Mutating a nanobody against a bacterial Imm33-like domain

The target is a bacterial protein containing an Imm33-like domain, and the sequence used here may be only one domain of it.

Target sequence: MQDQQRAVCLQVGAPNVGCNLHQKVGISRNVKEGLRPLNGLRIQPEGDTTGWYIWAGEVFFEASDFFVPLHVVHLADWAPLVIPYLGLPPGWRFLLTEHYEDVWEDRELLKQVEKDLFRSVR

The binder is a nanobody, starting from this sequence: QVQLVESGGGSVQAGGSLRLSCAASGRTSGALAMAWFRQAPGKERENVAVIFLYSGDTYYAESVKGRFTISRDNAKNTVYLQMNSLKPEDTAVYYCAAIQYPFVSYDSPDGYDYWGQGTQVTVSS

Here is the predicted structure of the unmutated complex.
Amino acid sequence: MQDQQRAVCLQVGAPNVGCNLHQKVGISRNVKEGLRPLNGLRIQPEGDTTGWYIWAGEVFFEASDFFVPLHVVHLADWAPLVIPYLGLPPGWRFLLTEHYEDVWEDRELLKQVEKDLFRSVR
Amino acid sequence: QVQLVESGGGSVQAGGSLRLSCAASGRTSGALAMAWFRQAPGKERENVAVIFLYSGDTYYAESVKGRFTISRDNAKNTVYLQMNSLKPEDTAVYYCAAIQYPFVSYDSPDGYDYWGQGTQVTVSS
Repeated sequence: MQDQQRAVCLQVGAPNVGCNLHQKVGISRNVKEGLRPLNGLRIQPEGDTTGWYIWAGEVFFEASDFFVPLHVVHLADWAPLVIPYLGLPPGWRFLLTEHYEDVWEDRELLKQVEKDLFRSVR
Repeated sequence: QVQLVESGGGSVQAGGSLRLSCAASGRTSGALAMAWFRQAPGKERENVAVIFLYSGDTYYAESVKGRFTISRDNAKNTVYLQMNSLKPEDTAVYYCAAIQYPFVSYDSPDGYDYWGQGTQVTVSS
């Protein structure tokens, strides 16, 4: 919801850059399983991506297919909790549960590309 | 964005104990796990212990199980390694490390995004 996205960006002092419903996030399957906490980070968009990567819990992945593509319009089915934060620009992160919220800027993300997030395979 | 500073290293006789500390500063809430690694001269850096910061779950290398304990002080953003029953083969530089970004393995150095400068532990016979 765009009003919530505007409110979060104002609260943290970030510009609201929006998030196109027809573009994609990278999201782990364990998000749909209801695992917590929900982590998100946004890198510079490339192609039809928003730059968002979203995953759940602390257990990390063995394979390059840990993140799967999902159109933003379907995020409400997987993780409605993240929707208010999607307007945050590249370089921002969140950590969420139903009872906890942390949102912060991580400028190291501005040096990252999609491939770097998968380089730590095995 | 995260700085890690180890302390507590030193020399001790075999059978003794030491407690290492790793003070984290900067943006610590994004950290997913913290760990201790060690590197002896001429050897590869190896995982010693890991703590997952949300769940509190811990993992240990087989060579230190039952002798070493990793723990965390949430109020001070500090992780500890209590090392008991020390042996000469525990002699190494001990490094604190943190995971900030998703990766494949928590027991490999390649998965760690931030590292401390290291603290020397020397165990004499």

The site spans strands, loops and helices of the target, mixing aromatic residues such as W55, F61 and W104 with charged ones such as E58, R93 and D102. The nanobody meets it with three loops, CDR1, CDR2 and CDR3. Numbering is sequential along each chain. All structures and binding outcomes here are computed, and none has been measured. Each trial mutates the current lead, the best design so far.

Trial 1 changes Y to D at position 54, Y to D at position 101 and P to Q at position 102. Predicted affinity falls sharply. In the lead, Y54 rests against target P37 and E58, Y101 hydrogen-bonds to target D106, and P102 nestles among target W55, F60, F61 and F67. The variant has no reliable pose. New negative charges near acidic residues may be costly, as may a polar group among aromatic rings.

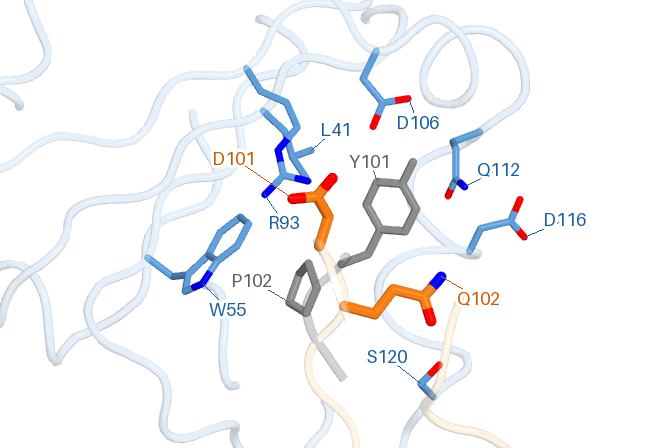
Binder P to Q at position 102 and Y to D at position 101, overlaid on the earlier pose near target W55, R93 and D106, with old side chains gray, new ones orange and target residues blue. These views use one predicted model apiece and draw its polar contacts as dashes; the text follows the consensus of the predictions, so the two can differ.

For trial 2, R to Y at position 27 with V to Q at position 104, the predicted verdict is unfavorable. Binder R27 forms a salt bridge with target D102 and lies against target W104, while binder V104 touches target F61, E62 and S120. Tyrosine cannot keep the charge pairing, though without a dependable pose neither mutation can be singled out.

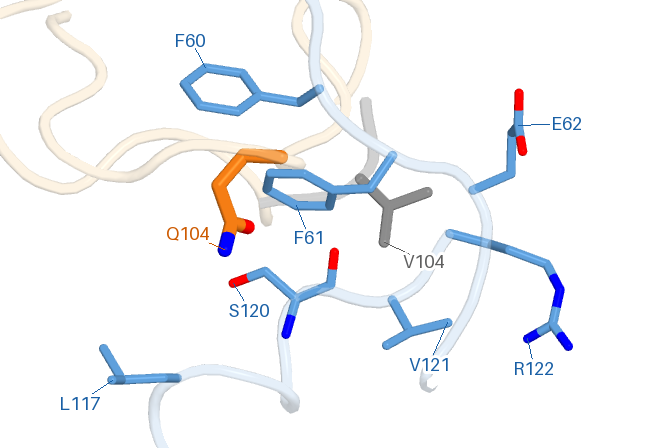
Binder V to Q at position 104, overlaid on the earlier pose near target F61, E62 and S120.

Trial 3 combines R to Y at position 27, F to D at position 103 and Y to R at position 114. Modelled affinity worsens greatly. Besides giving up the salt bridge, the variant puts charges where binder F103 meets target S120 and binder Y114 grazes target E108. No convincing pose emerges.

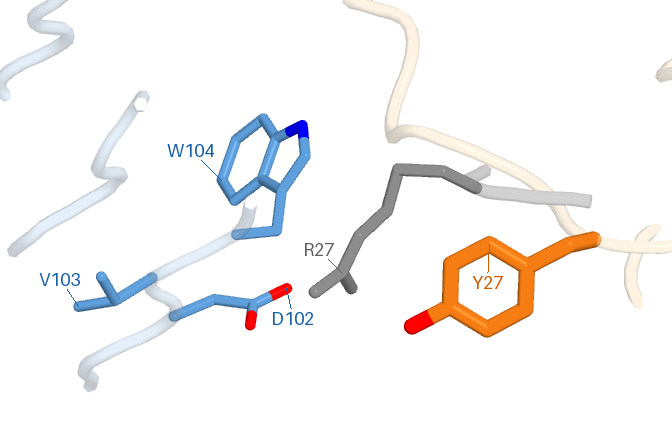
Binder R to Y at position 27, overlaid on the earlier pose beside target D102, V103 and W104.

In trial 4, R to Y at position 27 with P to L at position 102 is expected to lower affinity greatly. The pose is again uncertain. Leucine remains hydrophobic, but lacks the compact ring that proline fits among the target's aromatic residues. Tyrosine at 27 has now appeared in three poorer variants, always with other mutations.

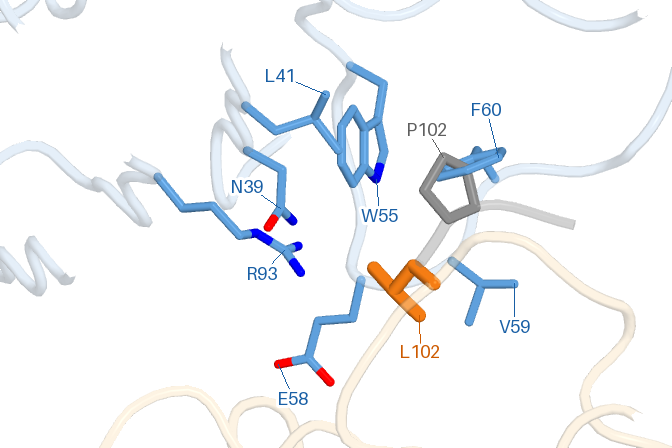
Binder P to L at position 102, near target L41, W55 and F60.

Taken alone, I to M at position 99, in trial 5, is predicted to weaken binding. Binder I99 has no steady contact with the target and the variant has no trustworthy pose, so contacts do not explain the result.

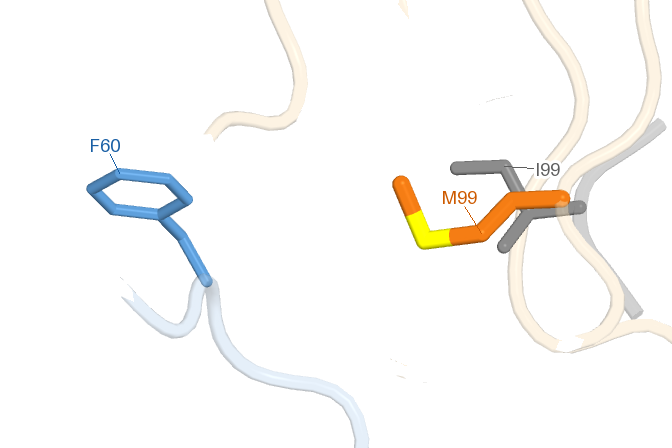
Binder I to M at position 99, near target F60.

Trial 6 changes S to K at position 29, Y to D at position 54 and F to L at position 103. Predicted affinity goes down, and the pose is unresolved. Binder S29 hydrogen-bonds to target D102. Lysine complements that charge but may be too long for the spot, and aspartate at 54 again risks repelling target E58.

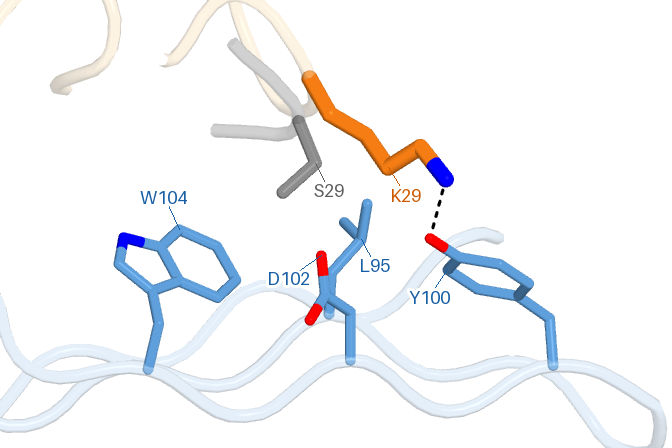
Binder S to K at position 29, near target Y100, D102 and W104.

For trial 7, G to Y at position 30, Y to F at position 101 and S to G at position 105, the computed verdict is unfavorable. Phenylalanine lacks the hydroxyl that binder Y101 offers target D106. Binder G30 only brushes target R93 and W104, and binder S105 only brushes target S120. With no firm pose, the cause stays open.

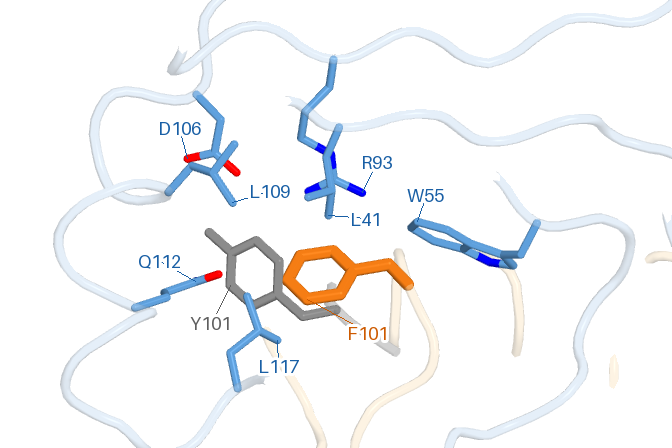
Binder Y to F at position 101, near target R93, D106 and L109.

Trial 8 pairs S to G at position 29 with L to V at position 32. Modelled affinity worsens. Glycine removes the hydroxyl that bonds to target D102, and valine shortens a side chain resting on target F60. Either loss could matter, and the variant cannot be placed reliably.

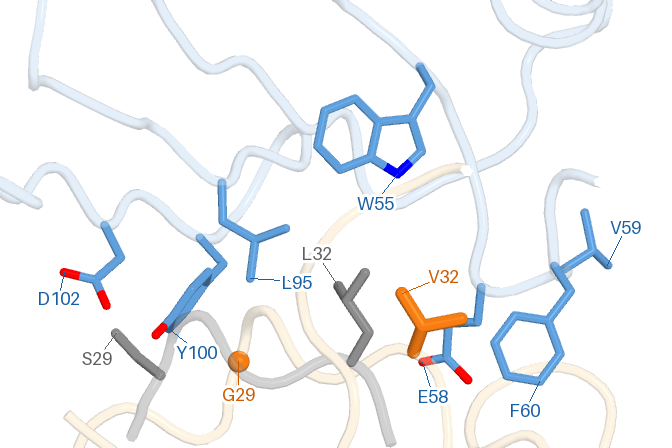
Binder L to V at position 32 and S to G at position 29, near target W55, F60 and D102.

In trial 9, P to G at position 102 is expected to lower affinity. No reliable pose results, but this mutation isolates the proline. Glycine offers the target's aromatic cluster no side chain and frees the backbone, suggesting that proline supplies packing, rigidity or both.

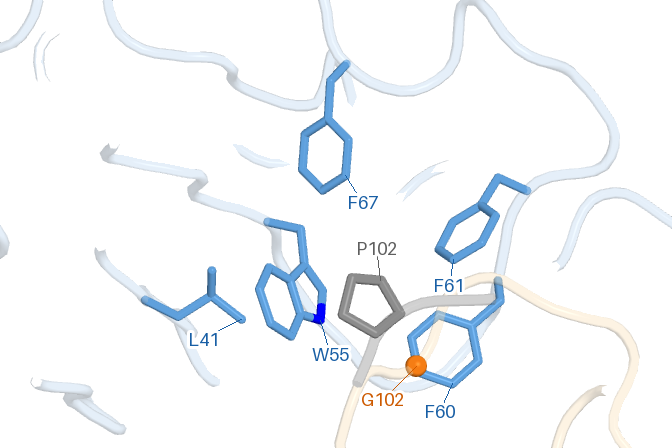
Binder P to G at position 102, overlaid on the earlier pose among target W55, F60, F61 and F67.

The trial 10 variant, with L to S at position 53, Y to M at position 54 and P to I at position 102, is predicted to bind less tightly than the current lead. Binder L53 only skims target E58, whereas the other two mutations replace rings that sit against the target. The pose is uncertain, but the result again suggests that hydrophobicity alone cannot replace proline.

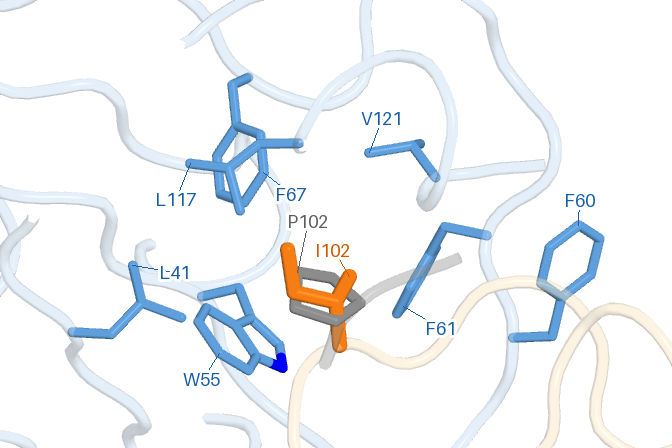
Binder P to I at position 102, among target W55, F61 and F67.

Trial 11 changes G to I at position 30. Predicted affinity drops, with no dependable pose. The glycine makes only glancing contact with target R93 and W104, so a branched side chain may crowd this spot or distort CDR1.

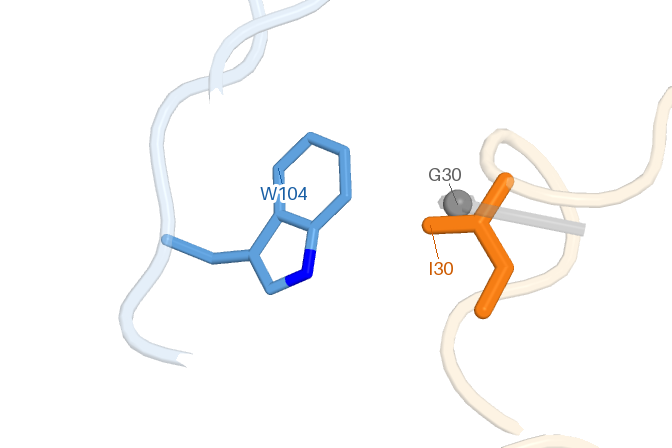
Binder G to I at position 30, beside target W104.

For trial 12, G to Q at position 30, the predicted verdict is unfavorable. This variant also lacks a firm pose. Since polar and hydrophobic replacements both fare worse, glycine's small size or backbone freedom probably matters more than polarity.

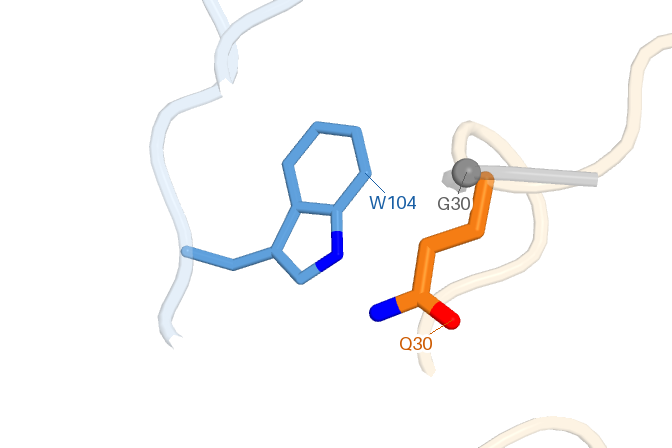
Binder G to Q at position 30, beside target W104.

Trial 13 combines Y to S at position 54 with V to S at position 104. Modelled affinity improves greatly. Binder S54 gives up target P37, but lies against target G57 and E58 and hydrogen-bonds to the E58 backbone. Binder S104 only grazes target F61, which binder L32 and F52 now contact, and the binder's G30 backbone bonds to target R93. Smaller side chains may let the loops settle differently, though neither earns sole credit. Both carry forward into the new lead.

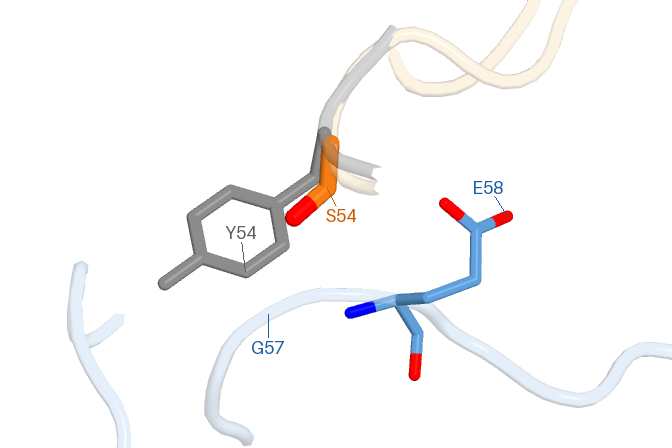
Binder Y to S at position 54 beside target G57 and E58, with the old binder overlaid on the new pose.

In trial 14, Y to K at position 106 is expected to lower affinity. Binder Y106 lies against target E62, and lysine makes a salt bridge there instead. However, the pose shifts, and binder G30, F52 and S54 lose contacts with target R93, F61 and G57, respectively. The charge pair apparently does not repay those losses.

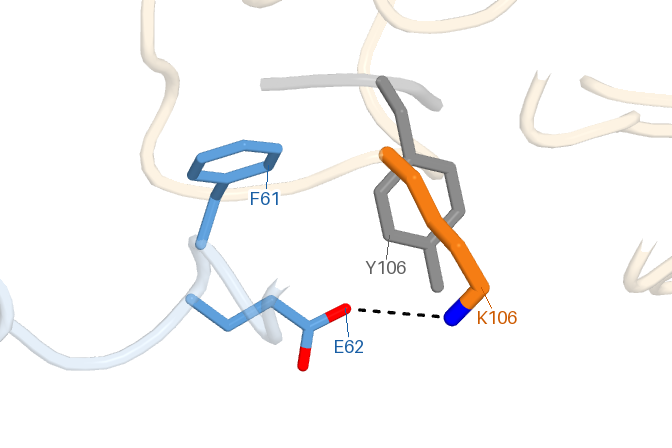
Binder Y to K at position 106, near target F61 and E62.

The trial 15 variant, with F to Q at position 52, S to Y at position 55 and I to M at position 99, is predicted to bind less tightly than the current lead. Binder Q52 and Y55 gain hydrogen bonds to the backbones of target E58 and R36, respectively. Yet the bonds from binder S54 and S55 to E58 disappear, and binder positions 32, 52 and 99 lose touch with target F61. The new bonds seem a poor exchange.

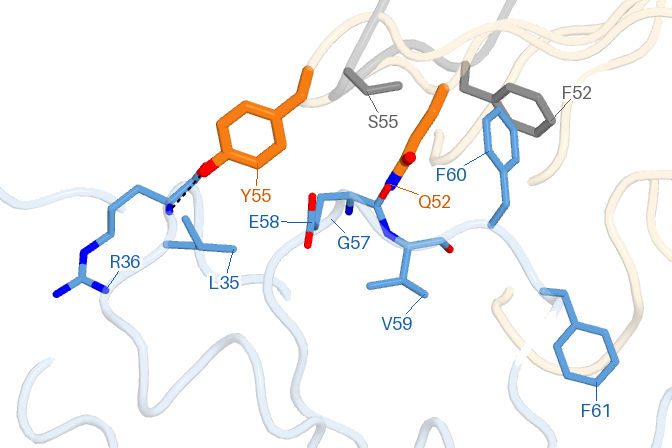
Binder S to Y at position 55 and F to Q at position 52, near target R36, E58 and F60.

Trial 16 changes G to S at position 30 and I to S at position 99. Predicted affinity falls sharply, and no credible pose remains. In the current lead, binder G30 bonds through its backbone to target R93, and binder I99 rests on target F61. Each position has also fared worse when mutated alone, so both may contribute.

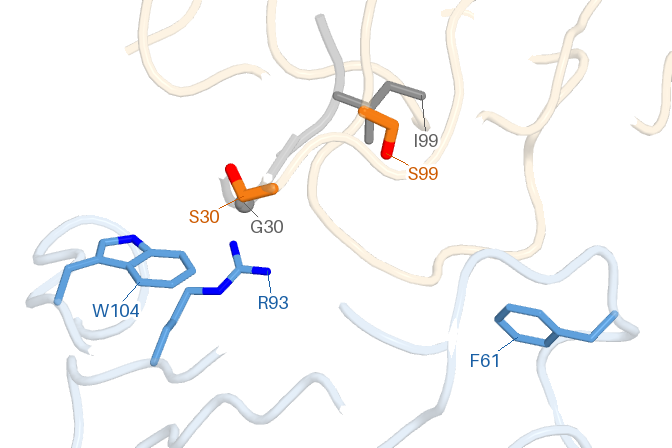
Binder G to S at position 30 and I to S at position 99, near target F61, R93 and W104.

For trial 17, L to Q at position 53, the computed verdict is favorable. Both side chains only skim target E58, so the effect is probably indirect. Binder L32, A33 and F52 gain contact with target F60, while binder L32 and I99 leave target F61 and the G30 bond to target R93 is lost. Q53 joins the current lead.

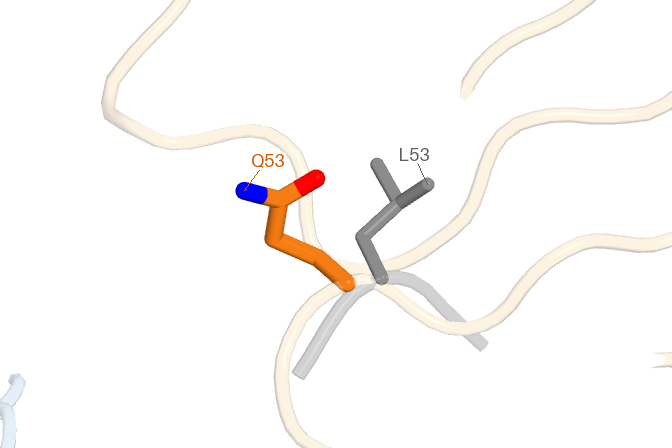
Binder L to Q at position 53, with no target residue close enough to draw.

Trial 18 combines A to N at position 31, F to L at position 52 and S to Y at position 54. Modelled affinity improves. Binder position 31 makes no steady contact before or after, and L52 keeps target E58 while releasing F60 and F61. The restored Y54 reaches target P37 and hydrogen-bonds to target N39. Binder Y101, P102 and F103 gain contacts with target K115, F67 and D116, respectively, offsetting, it seems, further losses at target F60. All three mutations are kept, their individual effects unresolved.

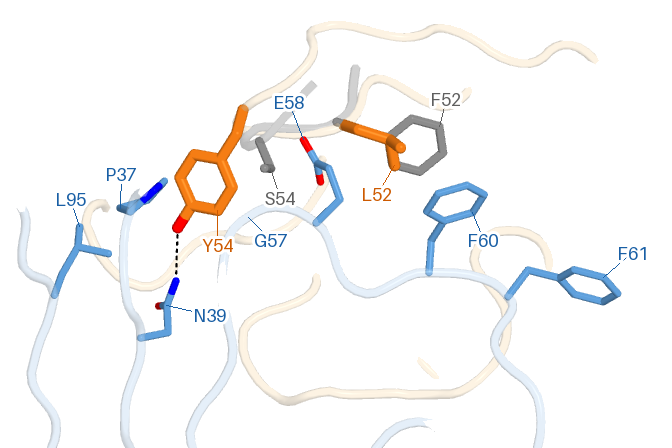
Binder S to Y at position 54 and F to L at position 52, near target P37, N39 and E58.

This design is the overall best, with a confidently modelled interface and much stronger predicted binding than the start. It differs from the start by N31, L52, Q53 and S104. Because Y54 has returned, serine at that position is evidently not required for a gain.

Final sequence: QVQLVESGGGSVQAGGSLRLSCAASGRTSGNLAMAWFRQAPGKERENVAVILQYSGDTYYAESVKGRFTISRDNAKNTVYLQMNSLKPEDTAVYYCAAIQYPFSSYDSPDGYDYWGQGTQVTVSS

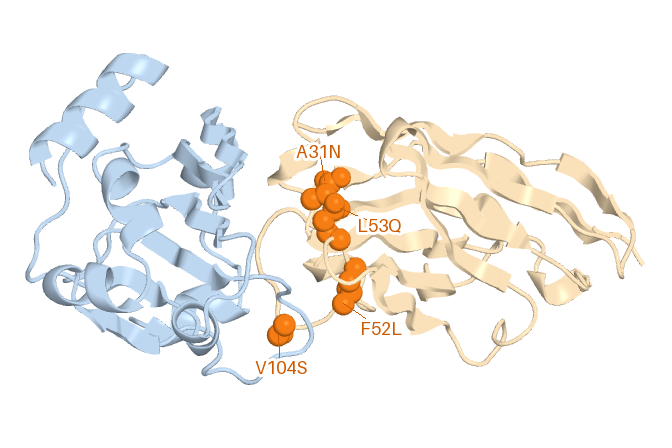
The final complex, with the target pale blue, the binder pale orange and side chains that differ from the start as orange spheres.

The predictions favor a binder that engages this target with all three loops. In CDR1, they favor arginine at 27 and serine at 29 to hold target D102, with glycine at 30. In CDR2, they favor hydrogen bonds to target E58 from tyrosine or serine at 54 and serine at 55, with glutamine at 53 alongside. In CDR3, the Q100 backbone bonds to target R93, Y101 offers a hydroxyl to target D106, and P102 sets a rigid ring against target W55, V59, F67 and F118. A small polar S104 bonds to target D116, aromatic Y106 rests on target F61, and acidic D113 pairs with target K115.

Single mutations argue against replacing binder G30, I99, P102 or Y106. Combined mutations argue, less directly, against losing R27 or placing aspartate near the target's acidic residues. A new salt bridge or hydrogen bond is not favored when it comes at the expense of the surrounding contacts.